# Nanobody mutations against a Marinobacter Roadblock/LAMTOR2 domain-containing protein

Target sequence: MQATVKQANSNVVDQFSEACQATLDRLLGNNSACVFASVTTLDGRSLAFTAKNDAIRSSRVAALGCSLMSLSEAFSREILQSQCSHNVIATSHGSIITVRLPCKQHQFALSVCVDRSENLAMALRMTLDAAQALADTIDN

Starting nanobody, numbered sequentially along the chain: DVQLQESGGGLVQAGGSLRLSCAASGSISRINGMGWWRQAPGKEREFVARIGRGRITYLADSVKGRFTISIDSAENTLALQMNRLKPEDTAVYYCFANSGVLYWGQGTQVTVSS

This is the structural model for those sequences.
């Protein structure tokens, strides 16, 4: 697992939080199956978060998403000698998909949770499309 | 919990102007952004505008140059100034606020006649 040479900076969160939040608000507004969406740094800080209800805490999602990405990356590199594309947690009540944002200079992750009304393939497409939109906003 | 109440909707001729207002109450200290969505009959909801902390604004391409979003200096009321209105702007306009959870108002009707 590679550590970044540059130390994490709270200005990164301040710099991109509003743009990411605007995109997440649109994602939930456009997709009734979406339960929450969260953009985090890979060290577990929340940049943006939006949810259908108050049962889900952004800090918990950020911490879990960060840990999941780290383990998924380590496993993928150990076994497949390749970077993890995304990870999926599928349950009878819905799915959680986590992907790294395809940003040029930043290491951020997106987690999207959908309820059981959305099939996994559509949830993955929605998540990948949102990740690209977020990366375009951040890089621009 | 956050409660949102829209006002200012109505009937206006094409080319005219309207100003929508949204009053927020309840647990408003955690709001990180507010804005407007709209829904025309038989269509999906459509993003219109958002203003966040620091008053950074985002507008949909279809309304750029015509709509302006702002927050009252007392920060109790969100406003949407709508100029050069077109028939395709006819919709129910919903105020939203994000405090980690998205909250929605009941909506206000805007009708633009040709």
């Amino acid at each position: 697992m590679q550590a970044t040479v540059k130390q994490a900076n709270s200005n990164v969160v301040d710099q991109f939080s509003e743009a990411c939040q605007a995109t997440l608000d649109r994602l939930l507004g456009n997709n009734s199956a979406c339960v929450f969406a969260s953009v985090t740094t890979l060290d577990g800080r929340s940049l943006a978060f939006t949810a259908k209800n108050d049962a889900i805490r952004s800090s918990r999602v950020a911490a879990l998403g960060c840990s999941l990405m780290s383990l998924s990356e380590a496993f993928s590199r150990e076994i497949l000698q390749s970077q993890c594309s995304h990870n999926v947690i599928a349950t009878s009540h819905g799915s959680i998909i986590t992907v790294r944002l395809p940003c040029k200079q930043h290491q951020f992750a997106l987690s999207v949770c959908v309820d059981r009304s959305e099939n996994l393939a559509m949830a993955l497409r929605m998540t990948l499309d949102a990740a690209q939109a977020l990366a375009d906003t951040i890089d621009n | 919990d956050v409660q949102l109440q829209e006002s200012g909707g109505g009937l206006v001729q094409a080319g005219g102007s309207l100003r929508l207002s949204c009053a927020a109450s309840g647990s408003i200290s955690r709001i990180n952004g507010m804005g407007w969505w709209r829904q025309a009959p038989g269509k999906e909801r459509e993003f219109v505008a958002r203003i966040g902390r620091g008053r950074i604004t985002y507008l949909a391409d279809s309304v750029k140059g015509r709509f302006t979003i702002s927050i009252d200096s007392a920060e109790n009321t969100l406003a949407l100034q709508m100029n050069r209105l077109k028939p395709e702007d006819t919709a129910v306009y919903y105020c939203f606020a994000n405090s980690g959870v998205l909250y929605w108002g009941q909506g206000t009707q805007v009708t633009v006649s040709s």

All structures and outcomes here are a structural model's predictions, and none has been checked by experiment.

## Glycine 54 to lysine

Changing glycine 54 to lysine in CDR2 is predicted to stabilize the complex. The glycine has no steady contact with the target. Lysine forms a salt bridge with target Asp14, hydrogen bonds to its backbone, and meets target Glu18 through packing and a backbone hydrogen bond. Binder Ile56 also gains a backbone hydrogen bond to Glu18, while binder Arg50 loses its salt bridge there. A long side chain with a polar tip seems to suit this helix. The mutant becomes the baseline.

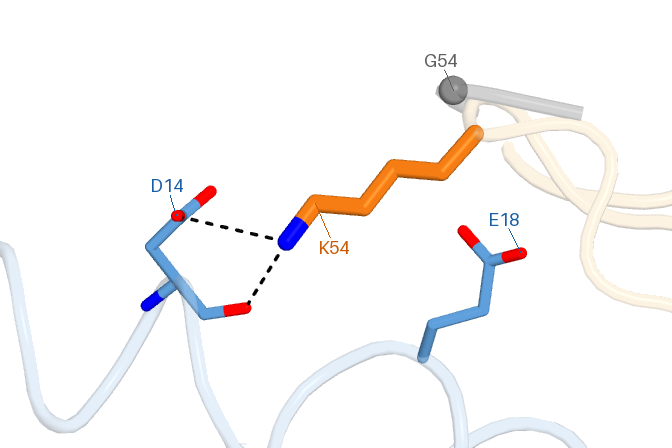
Glycine 54 to lysine beside target Asp14 and Glu18, with the old residue gray, the new one orange and the target's residues blue. Here and below, any dashes link polar atoms that lie close in one sampled model; the text follows the consensus of the predictions, so the two can differ.

## Arginine 53 to isoleucine and leucine 102 to methionine

With arginine 53 to isoleucine in CDR2 and leucine 102 to methionine in CDR3, the nanobody is more likely to bind, by the model. Position 53 keeps its backbone hydrogen bond to target Glu18. Like leucine, methionine touches target Leu28 and pairs backbones with target Ala51, but it rests against target Asp25 instead of Thr50. Its flexibility may improve the fit, though neither mutation can be credited alone. Both carry forward.

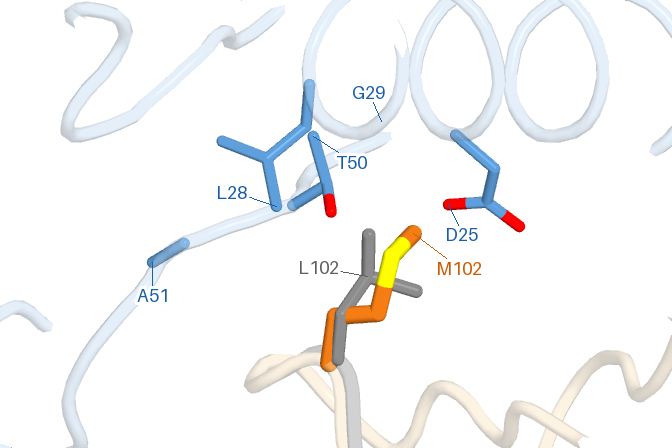
Leucine 102 to methionine, with target Asp25, Leu28, Thr50 and Ala51.

## Glycine 52 to arginine and glycine 100 to isoleucine

Glycine 52 to arginine in CDR2, together with glycine 100 to isoleucine in CDR3, is predicted to be severely damaging. The model cannot place this mutant with confidence. In the baseline, binder Gly52 grazes target Glu18, and binder Gly100 hydrogen bonds backbone to backbone with target Ala51. Bulk at either position could prevent such a close approach. Both glycines stay.

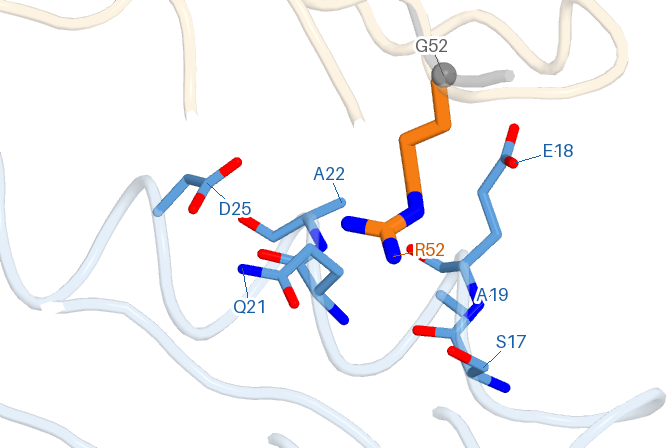
Glycine 52 to arginine, overlaid on the baseline pose near target Glu18, Gln21 and Ala22.

## Isoleucine 56 to aspartate and valine 101 to tyrosine

Combining isoleucine 56 to aspartate in CDR2 with valine 101 to tyrosine in CDR3 is computed to be highly unfavorable. No reliable pose emerges. Binder Ile56 normally lies against target Glu18, which could repel an aspartate. Binder Val101 sits on the target loop at Asn53 and Asp54, where a tyrosine might not fit. Either could be responsible, and neither is kept.

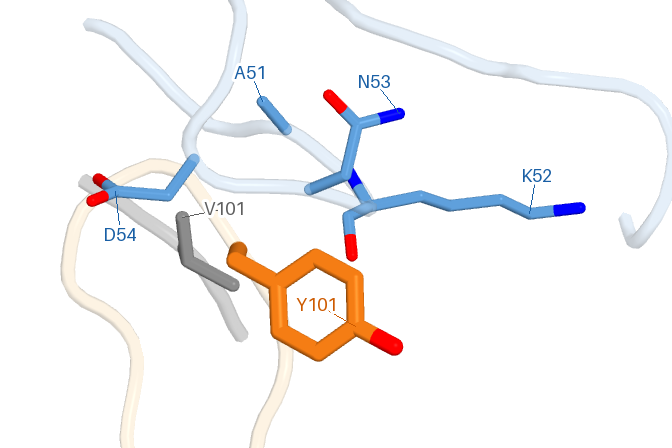
Valine 101 to tyrosine, overlaid on the baseline pose beside target Ala51 through Asp54.

## Asparagine 98 to phenylalanine

The CDR3 mutation asparagine 98 to phenylalanine is predicted to destabilize the complex greatly. Asparagine hydrogen bonds to target Asp25 and Thr50, linking a helix and a strand. A phenyl ring can make neither bond and probably crowds this polar site; the mutant's position on the target is left uncertain. The baseline stands.

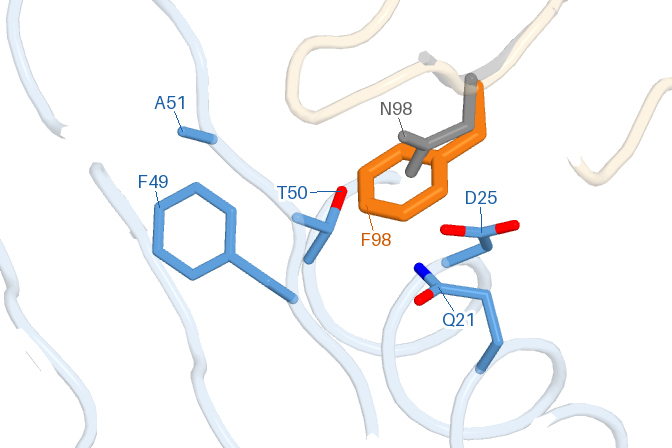
Asparagine 98 to phenylalanine, overlaid on the baseline pose among target Gln21, Asp25 and Thr50.

## Isoleucine 53 to lysine and phenylalanine 96 to tyrosine

Isoleucine 53 to lysine in CDR2, paired with phenylalanine 96 to tyrosine in CDR3, is predicted to be beneficial. Tyrosine retains the ring's contact with target Asp25 and adds a hydrogen bond to it. Position 53 still holds target Glu18 only through a backbone hydrogen bond. The new hydroxyl is a plausible cause, although lysine's charge could also help near this acidic surface. Both mutations join the baseline.

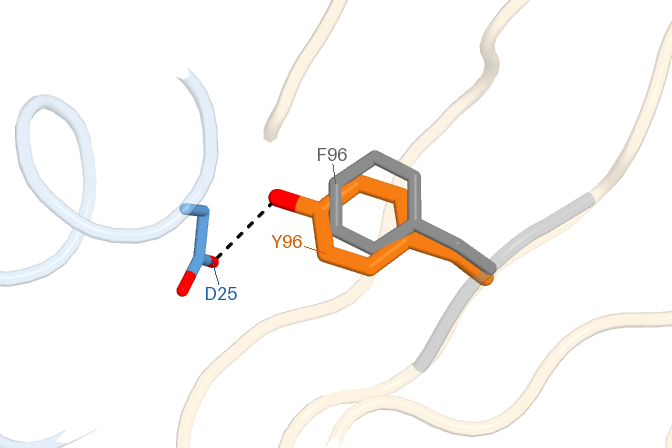
Phenylalanine 96 to tyrosine next to target Asp25.

## Asparagine 98 to glutamine

The model finds asparagine 98 to glutamine advantageous. The longer amide preserves the hydrogen bonds to target Asp25 and Thr50 and now touches target Gln21 as well. Binder Arg50 settles against Asp25, while binder Met102 loses its backbone bond with target Ala51. Unlike phenylalanine, glutamine appears to fill the site more fully while satisfying its polar groups. It is carried forward.

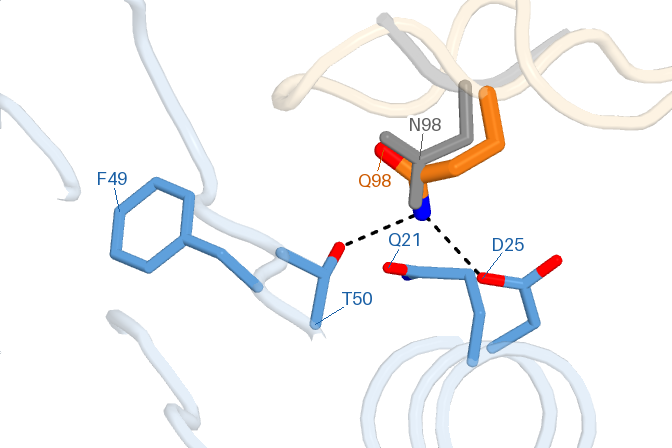
Asparagine 98 to glutamine among target Gln21, Asp25, Phe49 and Thr50.

## Tyrosine 96 to arginine

Mutating tyrosine 96 to arginine makes binding far less likely, by the model. Tyrosine both lies against target Asp25 and hydrogen bonds to it. Arginine could in principle pair with that acid, yet no dependable pose is found. Losing the ring, or bringing positive charge near target Arg26, may be the reason. Tyrosine stays.

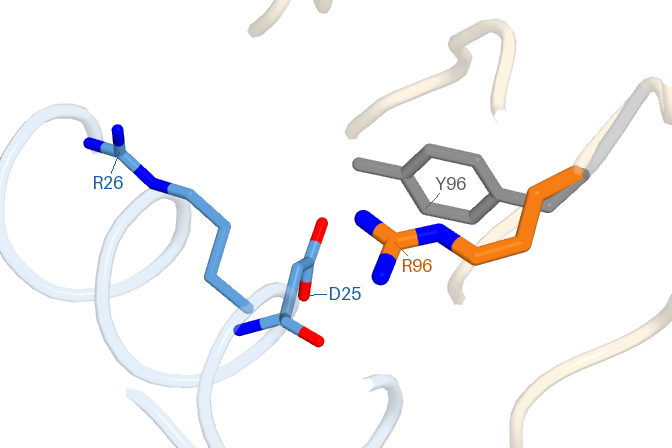
Tyrosine 96 to arginine, overlaid on the baseline pose near target Asp25 and Arg26.

## Lysine 54 to glutamine

Lysine 54 to glutamine is predicted to be neutral. The salt bridge with target Asp14 disappears, but the hydrogen bond to its backbone and the contacts with target Glu18 remain. This suggests that reach and hydrogen bonding matter more here than charge. The baseline retains lysine.

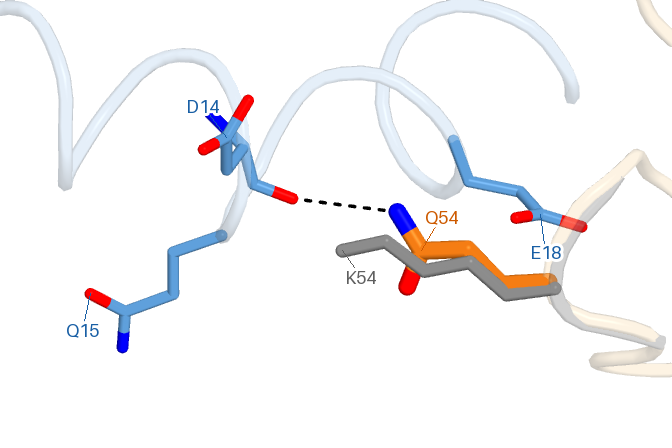
Lysine 54 to glutamine beside target Asp14, Gln15 and Glu18.

## Lysine 54 to histidine

For lysine 54 to histidine, the predicted effect is strongly deleterious. Histidine only brushes target Asp14 and Glu18, giving up lysine's bonds to both, and binder Gly52 loses a backbone hydrogen bond to Glu18. The stiff ring probably cannot follow the path that flexible lysine and glutamine take. The mutation is dropped.

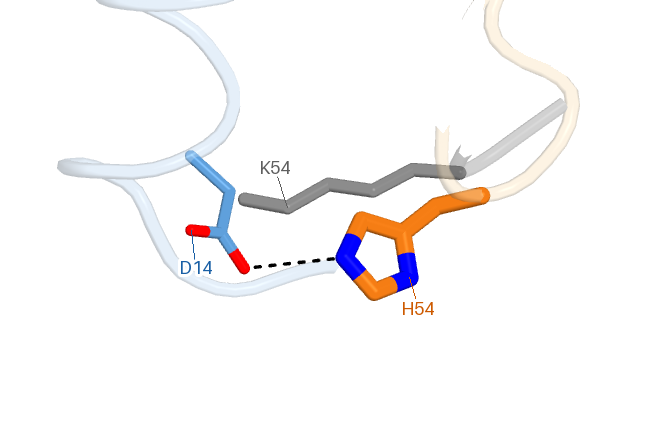
Lysine 54 to histidine near target Asp14, with the baseline nanobody overlaid on the new pose.

## Isoleucine 56 to tyrosine

Isoleucine 56 to tyrosine is predicted to be tolerated, with no clear gain. The ring leans on target Glu18 as isoleucine does, while binder Gly52 loses its backbone hydrogen bond to that residue. There seems to be room for a larger side chain, but it finds no new partner. The baseline is unchanged.

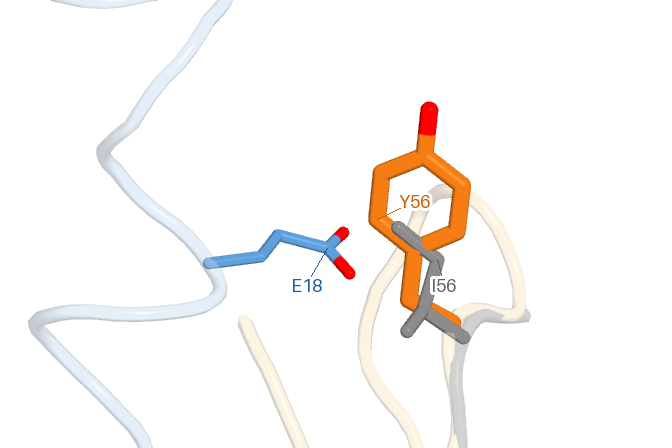
Isoleucine 56 to tyrosine against target Glu18.

## Tyrosine 96 to valine

A large destabilization is predicted for tyrosine 96 to valine. Valine makes no lasting target contact, apparently being too short to reach target Asp25. Binder Trp37 now touches Asp25 and binder Met102 regains its backbone bond with target Ala51, but these gains do not compensate. The bond from binder Gly52 to target Glu18 is also lost. Tyrosine is retained.

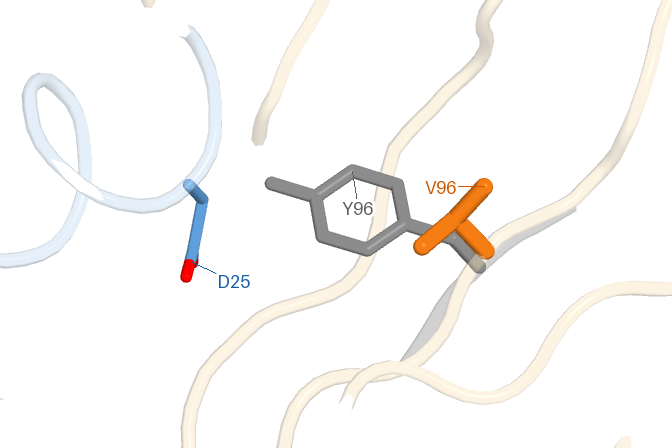
Tyrosine 96 to valine near target Asp25.

## Isoleucine 56 to serine and serine 99 to threonine

Isoleucine 56 to serine, made alongside serine 99 to threonine in CDR3, is computed to be favorable. Binder Ser56 replaces packing on target Glu18 with side-chain and backbone hydrogen bonds, while position 99 has no steady target contact before or after. Binder Arg50 stops packing on target Asp25, and binder Gly52 loses its bond to Glu18. A small hydroxyl suits a carboxylate, so Ser56 is the likelier contributor, though it is not tested alone. Both enter the baseline.

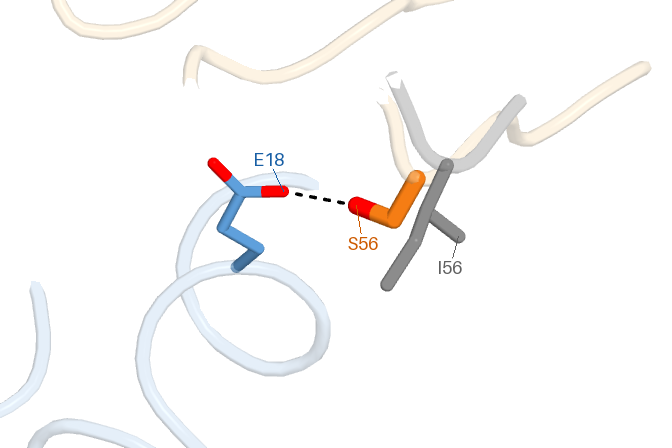
Isoleucine 56 to serine beside target Glu18.

## Methionine 102 to lysine

Methionine 102 to lysine is predicted to be very damaging. Methionine nestles against target Asp25 and Leu28, whereas the mutant cannot be placed reliably. Despite the nearby acid, this spot seems to need a nonpolar side chain, perhaps because burying a charge against Leu28 is costly. Methionine remains.

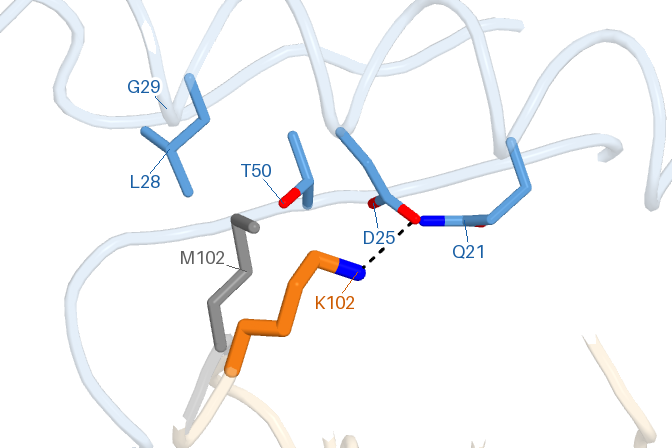
Methionine 102 to lysine, with target Gln21, Asp25, Leu28 and Thr50.

## Tyrosine 58 to threonine and tyrosine 96 to serine

Tyrosine 58 to threonine in CDR2, combined with tyrosine 96 to serine, leaves the nanobody much less likely to bind, by the model. Binder Tyr58 covers target Glu18, Ala19 and Ala22 and hydrogen bonds to the Ala19 backbone; threonine merely skims target Ala22, Asp25 and Arg26. Binder Ser96 loses hold of Asp25. Elsewhere, binder Lys54 loses its salt bridge with target Asp14, and binder Gln98 its contact with target Gln21. The valine mutant suggests that shortening position 96 could suffice, so the cost at 58 is unclear. Neither mutation is kept.

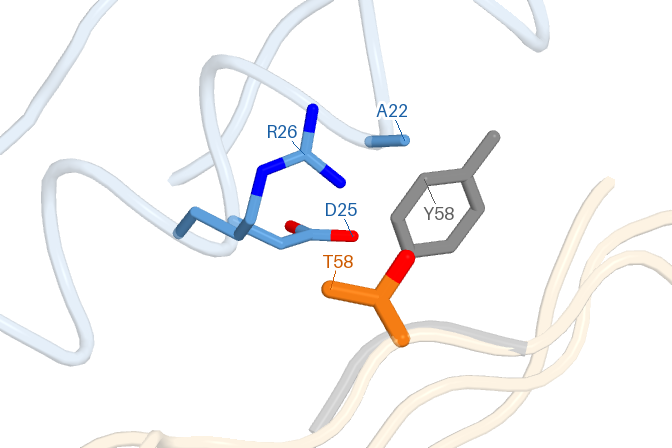
Tyrosine 58 to threonine near target Ala22, Asp25 and Arg26, with the baseline nanobody overlaid on the new pose.

## Final design

The best design overall is the last baseline, which differs from the start by Lys53, Lys54, Ser56, Tyr96, Gln98, Thr99 and Met102. It is predicted to be far more likely to bind than the starting nanobody, and its interface is modelled with confidence.

Final sequence: DVQLQESGGGLVQAGGSLRLSCAASGSISRINGMGWWRQAPGKEREFVARIGKKRSTYLADSVKGRFTISIDSAENTLALQMNRLKPEDTAVYYCYAQTGVMYWGQGTQVTVSS

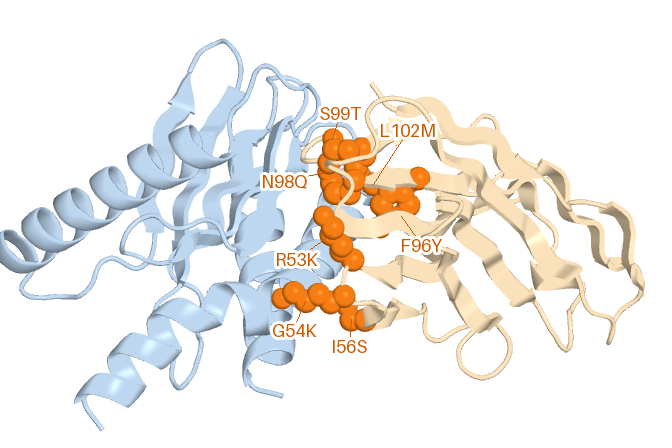
The final complex, with the target pale blue, the nanobody pale orange and side chains that differ from the start as orange spheres.

## What the target wants

The predictions favor a binder that follows the acidic helix face formed by target Asp14, Glu18 and Asp25. Around Asp25, they favor an aromatic ring at binder position 96, preferably tyrosine; an amide at 98, preferably glutamine, which also bonds to target Thr50; and a nonpolar residue at 102 against target Leu28. Near Asp14 and Glu18, they favor a long, flexible hydrogen-bond donor at binder position 54 and probably serine at 56, while 53 accepts varied side chains.

In the modelled complex, binder Arg50 forms a salt bridge with Asp25, and binder Tyr58 lies along the helix. Framework Trp37, Arg45 and Phe47 cover the stretch from target Arg26 to Asn30, while binder Gly100 and Val101 meet the target's strand and loop from Ala51 to Asp54.

The predictions disfavor histidine at binder position 54, short side chains at 96 and phenylalanine at 98. They also disfavor positive charge at 96 or 102, even with an acid close by. Bulk at 52, 100 or 101, an acid at 56 and a smaller residue at 58 are suspect, but each appears only in a double mutant.